# Nanobody design against a Roseburia response regulator

The target was a response regulator from Roseburia, possibly a single domain of it.

Target sequence: MCILIYEEDRKRRTMLERTIMQYERKKEFAIKVKSFDDAQEAFLHAQQNHIEAAFISMEDRYGHGFFLAKKLKKKNPHLNLIPMSMEPRFEKELMNMHISGYLAGLCTKGKILEELENLRY

Starting nanobody, numbered sequentially along the chain: QVKLQQSGGGLVQPGGSLRLSCAASESVPDDYMMGWYRQAPGNQRELVATILSDGAINYADSVKGRFTISRDNAKNTVYLQMNNLEPGDTAVYYCNLFVWLENDEFANYWGQGTQVTVSS

Modelled complex:
Amino acid sequence: MCILIYEEDRKRRTMLERTIMQYERKKEFAIKVKSFDDAQEAFLHAQQNHIEAAFISMEDRYGHGFFLAKKLKKKNPHLNLIPMSMEPRFEKELMNMHISGYLAGLCTKGKILEELENLRY
Amino acid sequence: QVKLQQSGGGLVQPGGSLRLSCAASESVPDDYMMGWYRQAPGNQRELVATILSDGAINYADSVKGRFTISRDNAKNTVYLQMNNLEPGDTAVYYCNLFVWLENDEFANYWGQGTQVTVSS
């Protein structure tokens, strides 16, 4: 399983990575995670690799996260897309993309684990 | 190469209104995002409002209900109508165009910036 993370905040990015690694240790299959703070680099990675899930920040400084999410989902309609945002953003547009989950408000380990349990293979 | 020409801006009293314009020098391909960012002295550039090629719009919380982004596709132009301006809106405003290129790389274009000053 390959998981992509796009998040500019280093602390949130690290917490996502660590939580996914803890979750992997409870699984009988490998989970590979690749994280990015740049939307173009994240997209290029997804073009070269099969990605089952993407955790994408909607709160990046330039709003590229929403654009990235839209492009990834258009390219792979079966992608497990999990937007992340402290404040509501793009709610109507995100609903139309058939997202797999949503990390609303303060991102905690418990919320991340709930979304990981809901991924569709 | 796309160039972005900004117009509008200036000095206004609190509660006043301004309209910013940003014209692209040529037709923009499908799959783009245009918008407005601002930078006050000592701060990083921050998102104000964006509009995608399919019409999806996003606003920063600090400007919701006061600012309106719109687009005239025939002129390759986006507008920012700024109402009920506050001193905290004082900044240099930059137009941005984010485009998906044929080689699947992103291209990022910035306008020259325009000063908006809200002062009593």

All structures and binding effects described here, however plausible, were computed rather than measured.

## 1. Positions 52 and 106

Changing the nanobody's leucine 52 to phenylalanine (CDR2) and phenylalanine 106 to tryptophan (CDR3) left predicted binding unchanged. Phe52 kept the leucine's contacts with target Phe66 and Phe67 and reached Phe90. Trp106 added a hydrogen bond to target Gln40 but lost Ala39. Neither change was kept.

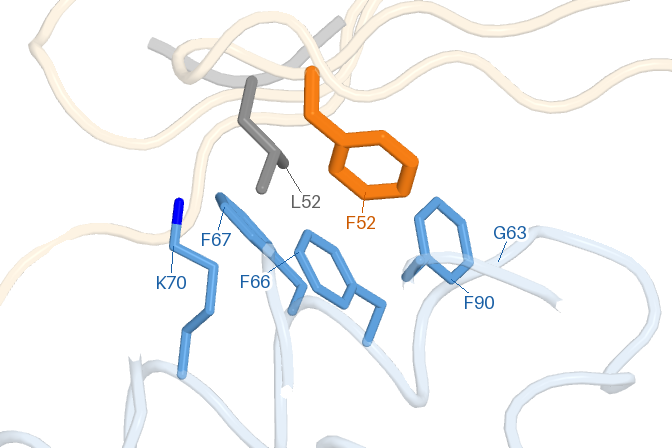
Leucine 52 to phenylalanine near target Phe66, Phe67 and Phe90, with the old side chain gray, the new one orange and target residues blue. Dashes in these pictures mark polar contacts in a single prediction; some don't hold up in repeat predictions, and the text doesn't count them.

## 2. Position 52

With leucine 52 to threonine, the candidate ranked level with the parent sequence, still the starting design. The shorter threonine only grazed target Phe66, so the leucine's packing against Phe66 and Phe67 seemed dispensable.

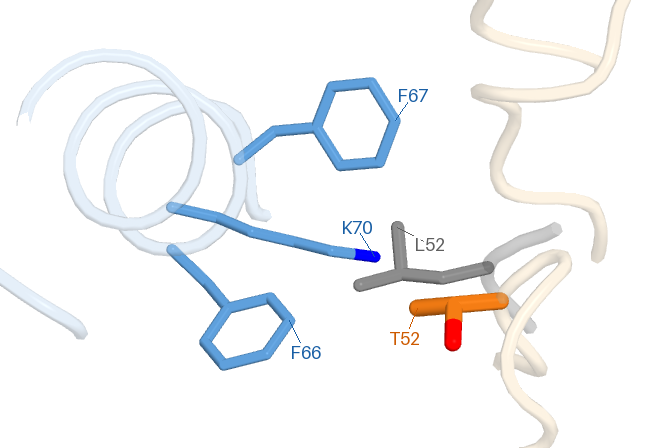
Leucine 52 to threonine, beside target Phe66, Phe67 and Lys70.

## 3. Positions 33 and 106

Methionine 33 to asparagine (CDR1), together with phenylalanine 106 to serine, reduced predicted binding. The candidate could not be placed reliably on the target. Met33 had rested against target Gly63 and His64, and Phe106 against Ala39 and Gln40. Smaller polar residues probably gave up useful packing, though either change could have been responsible.

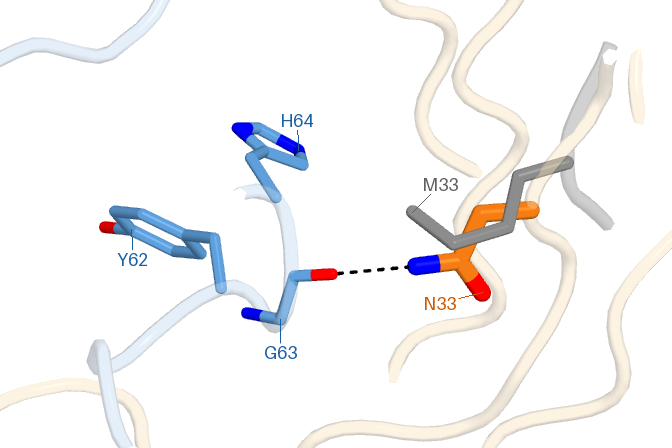
Methionine 33 to asparagine, with target Tyr62, Gly63 and His64.

## 4. Position 32

Tyrosine 32 to histidine, in CDR1, brought neither a predicted gain nor a loss. Both rings only brushed target Phe67, suggesting that this position contributed little.

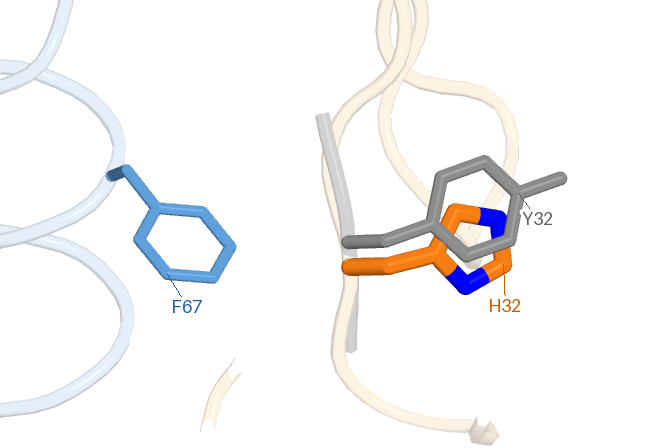
Tyrosine 32 to histidine, next to target Phe67.

## 5. Positions 54 and 98

A candidate combining aspartate 54 to glutamine (CDR2) with phenylalanine 98 to glutamine (CDR3) was expected to be a weaker binder. Its position on the target was uncertain. Neutral glutamine could not reproduce Asp54's salt bridge to target Lys70, nor Phe98's aromatic packing against target His64 and Phe67. The two effects could not be separated.

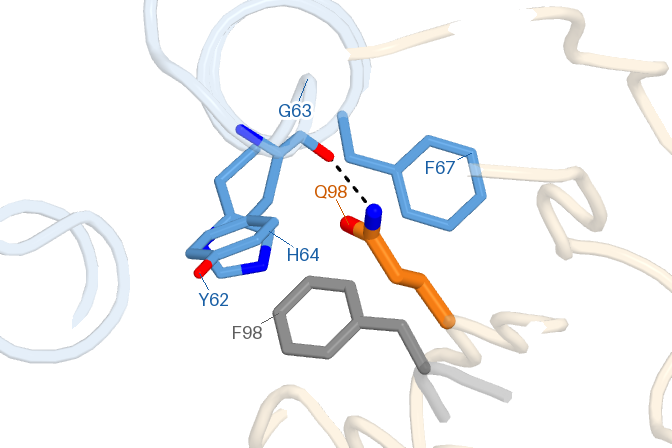
Phenylalanine 98 to glutamine, near target His64 and Phe67.

## 6. Positions 54 and 58

Aspartate 54 to tyrosine and asparagine 58 to tryptophan, both in CDR2, gave a predicted loss. No dependable binding mode emerged. The original residues had met target Lys70 and Phe90, respectively, and one or both large rings may have been hard to accommodate.

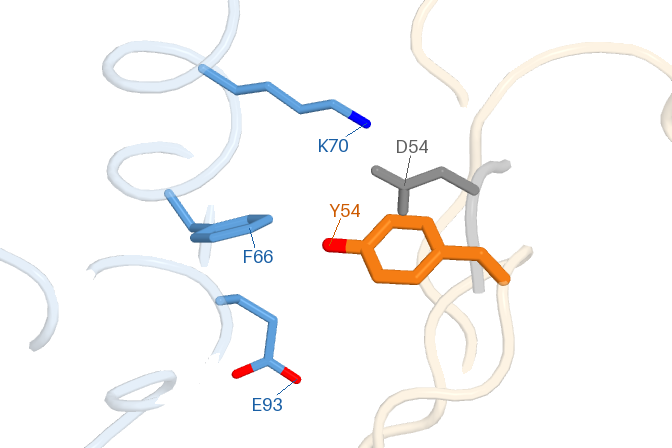
Aspartate 54 to tyrosine, among target Phe66, Lys70 and Glu93.

## 7. Position 31

Changing aspartate 31 to tyrosine, in CDR1, was predicted to weaken binding. The modelled complex became unreliable. Asp31 had formed a salt bridge with target Lys71, which an uncharged ring could not replace.

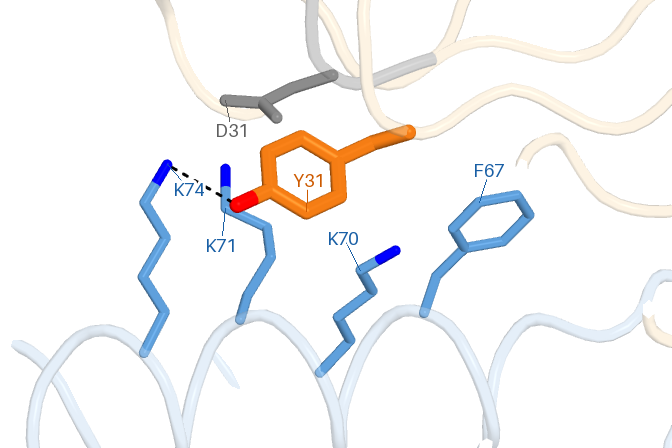
Aspartate 31 to tyrosine, with target Phe67, Lys70, Lys71 and Lys74.

## 8. Position 54

Aspartate 54 to tryptophan, made alone, ranked lower than the parent sequence. No convincing placement was found. The change removed the charge facing target Lys70 and added considerable bulk, either of which might have mattered.

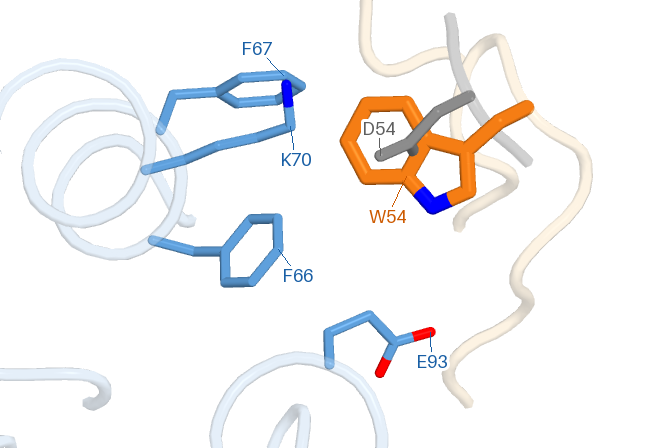
Aspartate 54 to tryptophan, near target Phe66, Lys70 and Glu93.

## 9. Position 54

After a change of aspartate 54 to leucine, predicted binding was unchanged. The salt bridge to target Lys70 gave way to a glancing contact, while the backbone of nanobody Leu101 gained a hydrogen bond to target Lys71. The charge therefore appeared replaceable, making bulk the likelier problem with tryptophan. The parent sequence kept its aspartate.

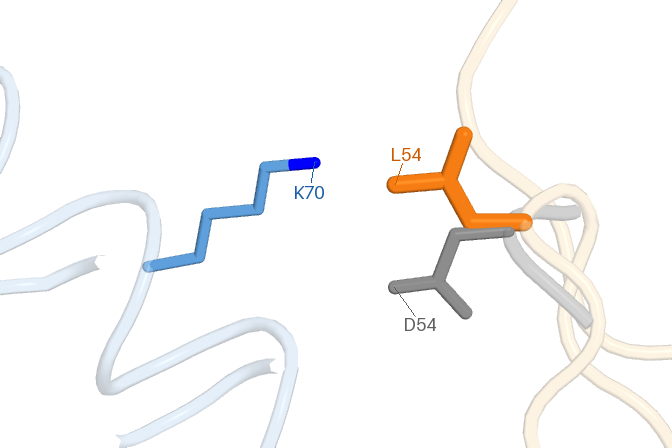
Aspartate 54 to leucine beside target Lys70, with the old binder laid onto the new pose.

## 10. Position 31

Aspartate 31 to serine reduced predicted binding. The nanobody again lacked a trustworthy position on the target. Since a small polar residue and a large aromatic one had both fared poorly here, the lost charge pairing with target Lys71 was the likely cause.

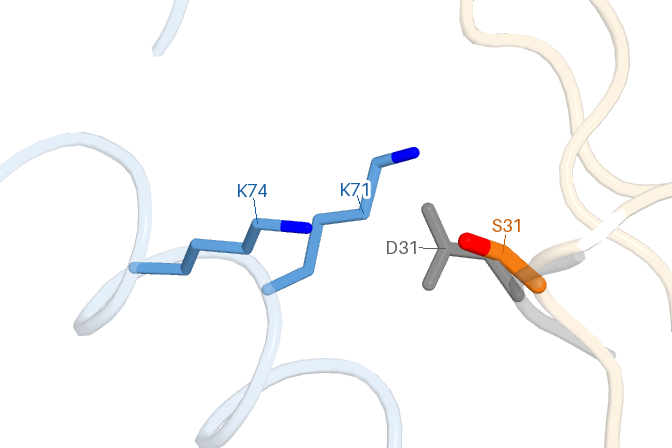
Aspartate 31 to serine, near target Lys71 and Lys74.

## 11. Position 100

Tryptophan 100 to methionine, in CDR3, improved predicted binding. Methionine packed against the same target residues: Phe43, Phe67 and Lys71. Nearby, nanobody Phe106 gained contact with target Phe67, while nanobody Leu52 lost it. A slimmer hydrophobic side chain may have let the loop settle better against these helices. This candidate became the parent sequence.

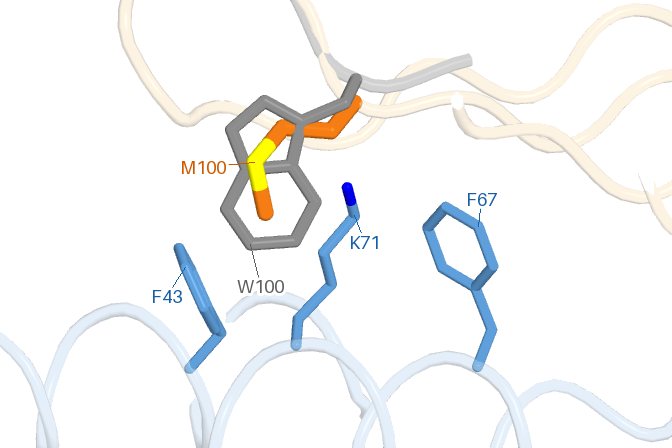
Tryptophan 100 to methionine, against target Phe43, Phe67 and Lys71.

## 12. Position 100

Methionine 100 to valine ranked alongside the new parent sequence. Valine retained target Phe67 and Lys71 but no longer reached Phe43. New contacts elsewhere, including nanobody Met33 against target Phe67, may have compensated. The position seemed to suit hydrophobic residues smaller than tryptophan, and methionine stayed.

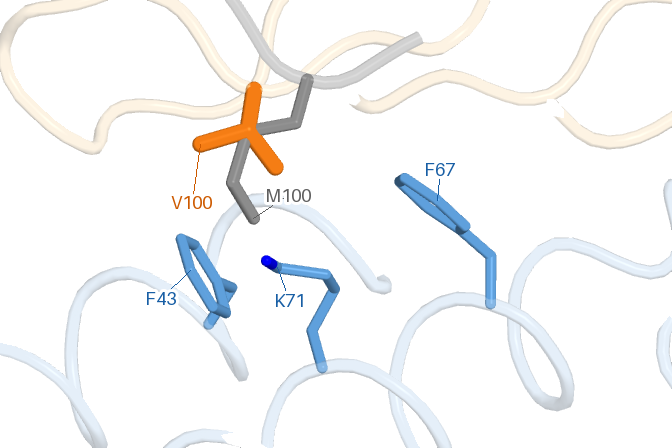
Methionine 100 to valine, with target Phe43, Phe67 and Lys71.

## 13. Position 52

Leucine 52 to lysine produced a large predicted loss. The candidate had no credible modelled fit. Leucine had lain against target Phe66, and since threonine had been tolerated, the likely trouble was a positive charge on this aromatic surface rather than lost packing.

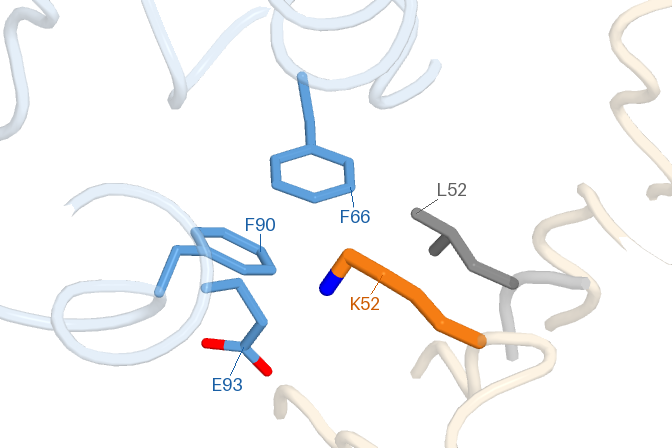
Leucine 52 to lysine, near target Phe66, Phe90 and Glu93.

## 14. Position 106

Phenylalanine 106 to isoleucine was predicted to strengthen binding greatly. Isoleucine kept the packing against target Gln40, Phe43 and Phe67, gave up Ala39, and added a backbone hydrogen bond to Gln40. Nanobody Phe98 picked up target Ala39, and nanobody Asn96 formed a hydrogen bond to target His64, although a few other contacts were lost. The compact, still hydrophobic side chain possibly let the backbone approach more closely. This candidate became the parent sequence.

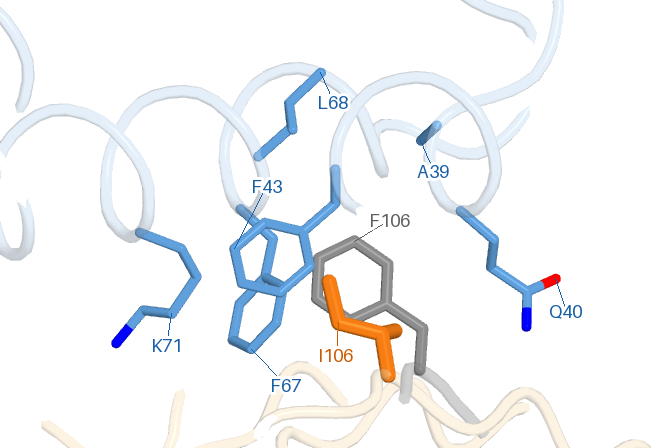
Phenylalanine 106 to isoleucine, among target Ala39, Gln40, Phe43 and Phe67.

## 15. Position 57

Isoleucine 57 to phenylalanine, in CDR2, made no real difference to predicted binding. Isoleucine had only skimmed target Glu93 and the ring made no lasting contact, so the change was dropped.

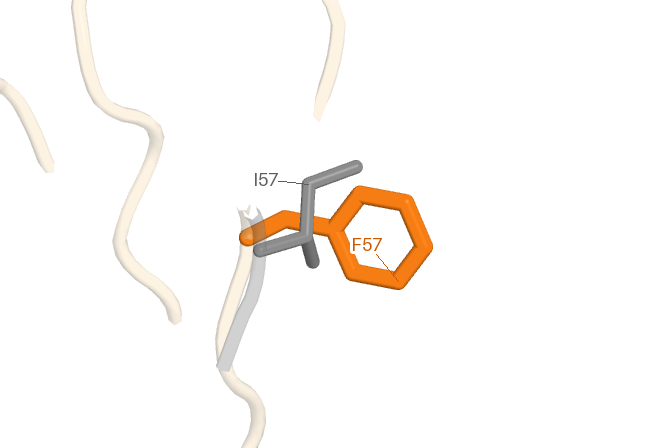
Isoleucine 57 to phenylalanine, with no target residue close enough to be drawn.

## 16. Position 52

Leucine 52 to lysine, now on the parent sequence carrying Ile106, ranked far lower. Once more the complex could not be modelled with confidence. Leu52 had here touched target Lys70 as well as Phe66, so repulsion between the lysines may have added to the cost of burying a charge.

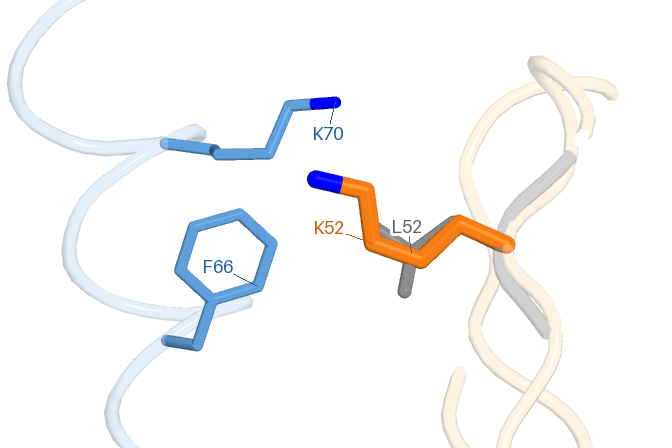
Leucine 52 to lysine near target Phe66 and Lys70, with the variant laid onto the earlier design's pose.

## 17. Positions 56 and 101

Alanine 56 to isoleucine (CDR2) with leucine 101 to alanine (CDR3) yielded a predicted gain. Ala56 had touched only target Glu93, whereas the larger isoleucine also covered Phe66 and Lys70. Leu101 had made no consistent contact, and alanine lightly touched target Phe43, Gln47 and Lys71. The backbone of nanobody Val99 gained a hydrogen bond to target Gln40, while those to His64 and Gln47 from nanobody Asn96 and Asp104's backbone were lost. Neither change was tested alone, and both were kept.

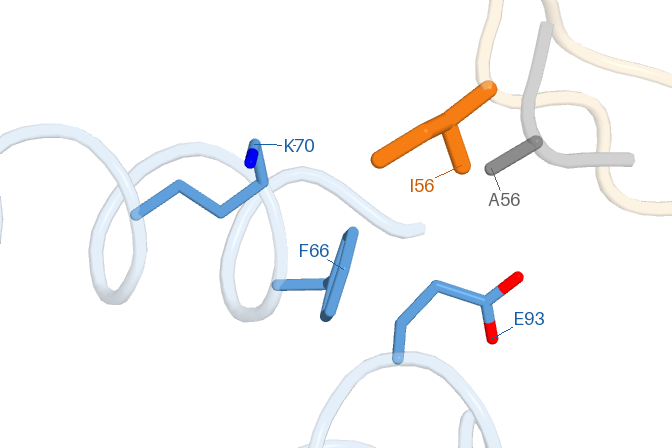
Alanine 56 to isoleucine, against target Phe66, Lys70 and Glu93.

## What the predictions favored

The best design carried Ile56, Met100, Ala101 and Ile106. It had a confidently modelled interface and was expected to be a far stronger binder than the start.

Final sequence: QVKLQQSGGGLVQPGGSLRLSCAASESVPDDYMMGWYRQAPGNQRELVATILSDGIINYADSVKGRFTISRDNAKNTVYLQMNNLEPGDTAVYYCNLFVMAENDEIANYWGQGTQVTVSS

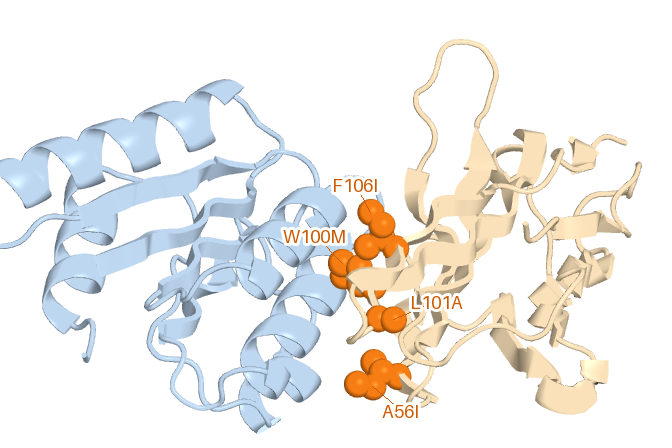
The final complex, with the target pale blue, the nanobody pale orange and the side chains that differ from the start as orange spheres.

The predictions favored hydrophobic, non-aromatic side chains where CDR3 met target Gln40, Phe43 and Phe67: isoleucine at 106, and methionine or valine at 100. Backbone hydrogen bonds to target Gln40 accompanied the later gains. Nanobody Met33 and Phe98 packed against target His64 and Phe67, and framework Tyr37 and Trp110 against target Tyr62, though none was changed alone. Isoleucine at 56 extended the packing over target Phe66, but was supported only together with Ala101.

The predictions also favored aspartate at 31, opposite target Lys71, whereas position 54 accepted aspartate or leucine and position 52 tolerated the uncharged residues tried. They argued against removing the charge at 31, against tryptophan at 54, against the tested pairs that put polar residues at 33, 98 or 106, and most strongly against lysine at 52.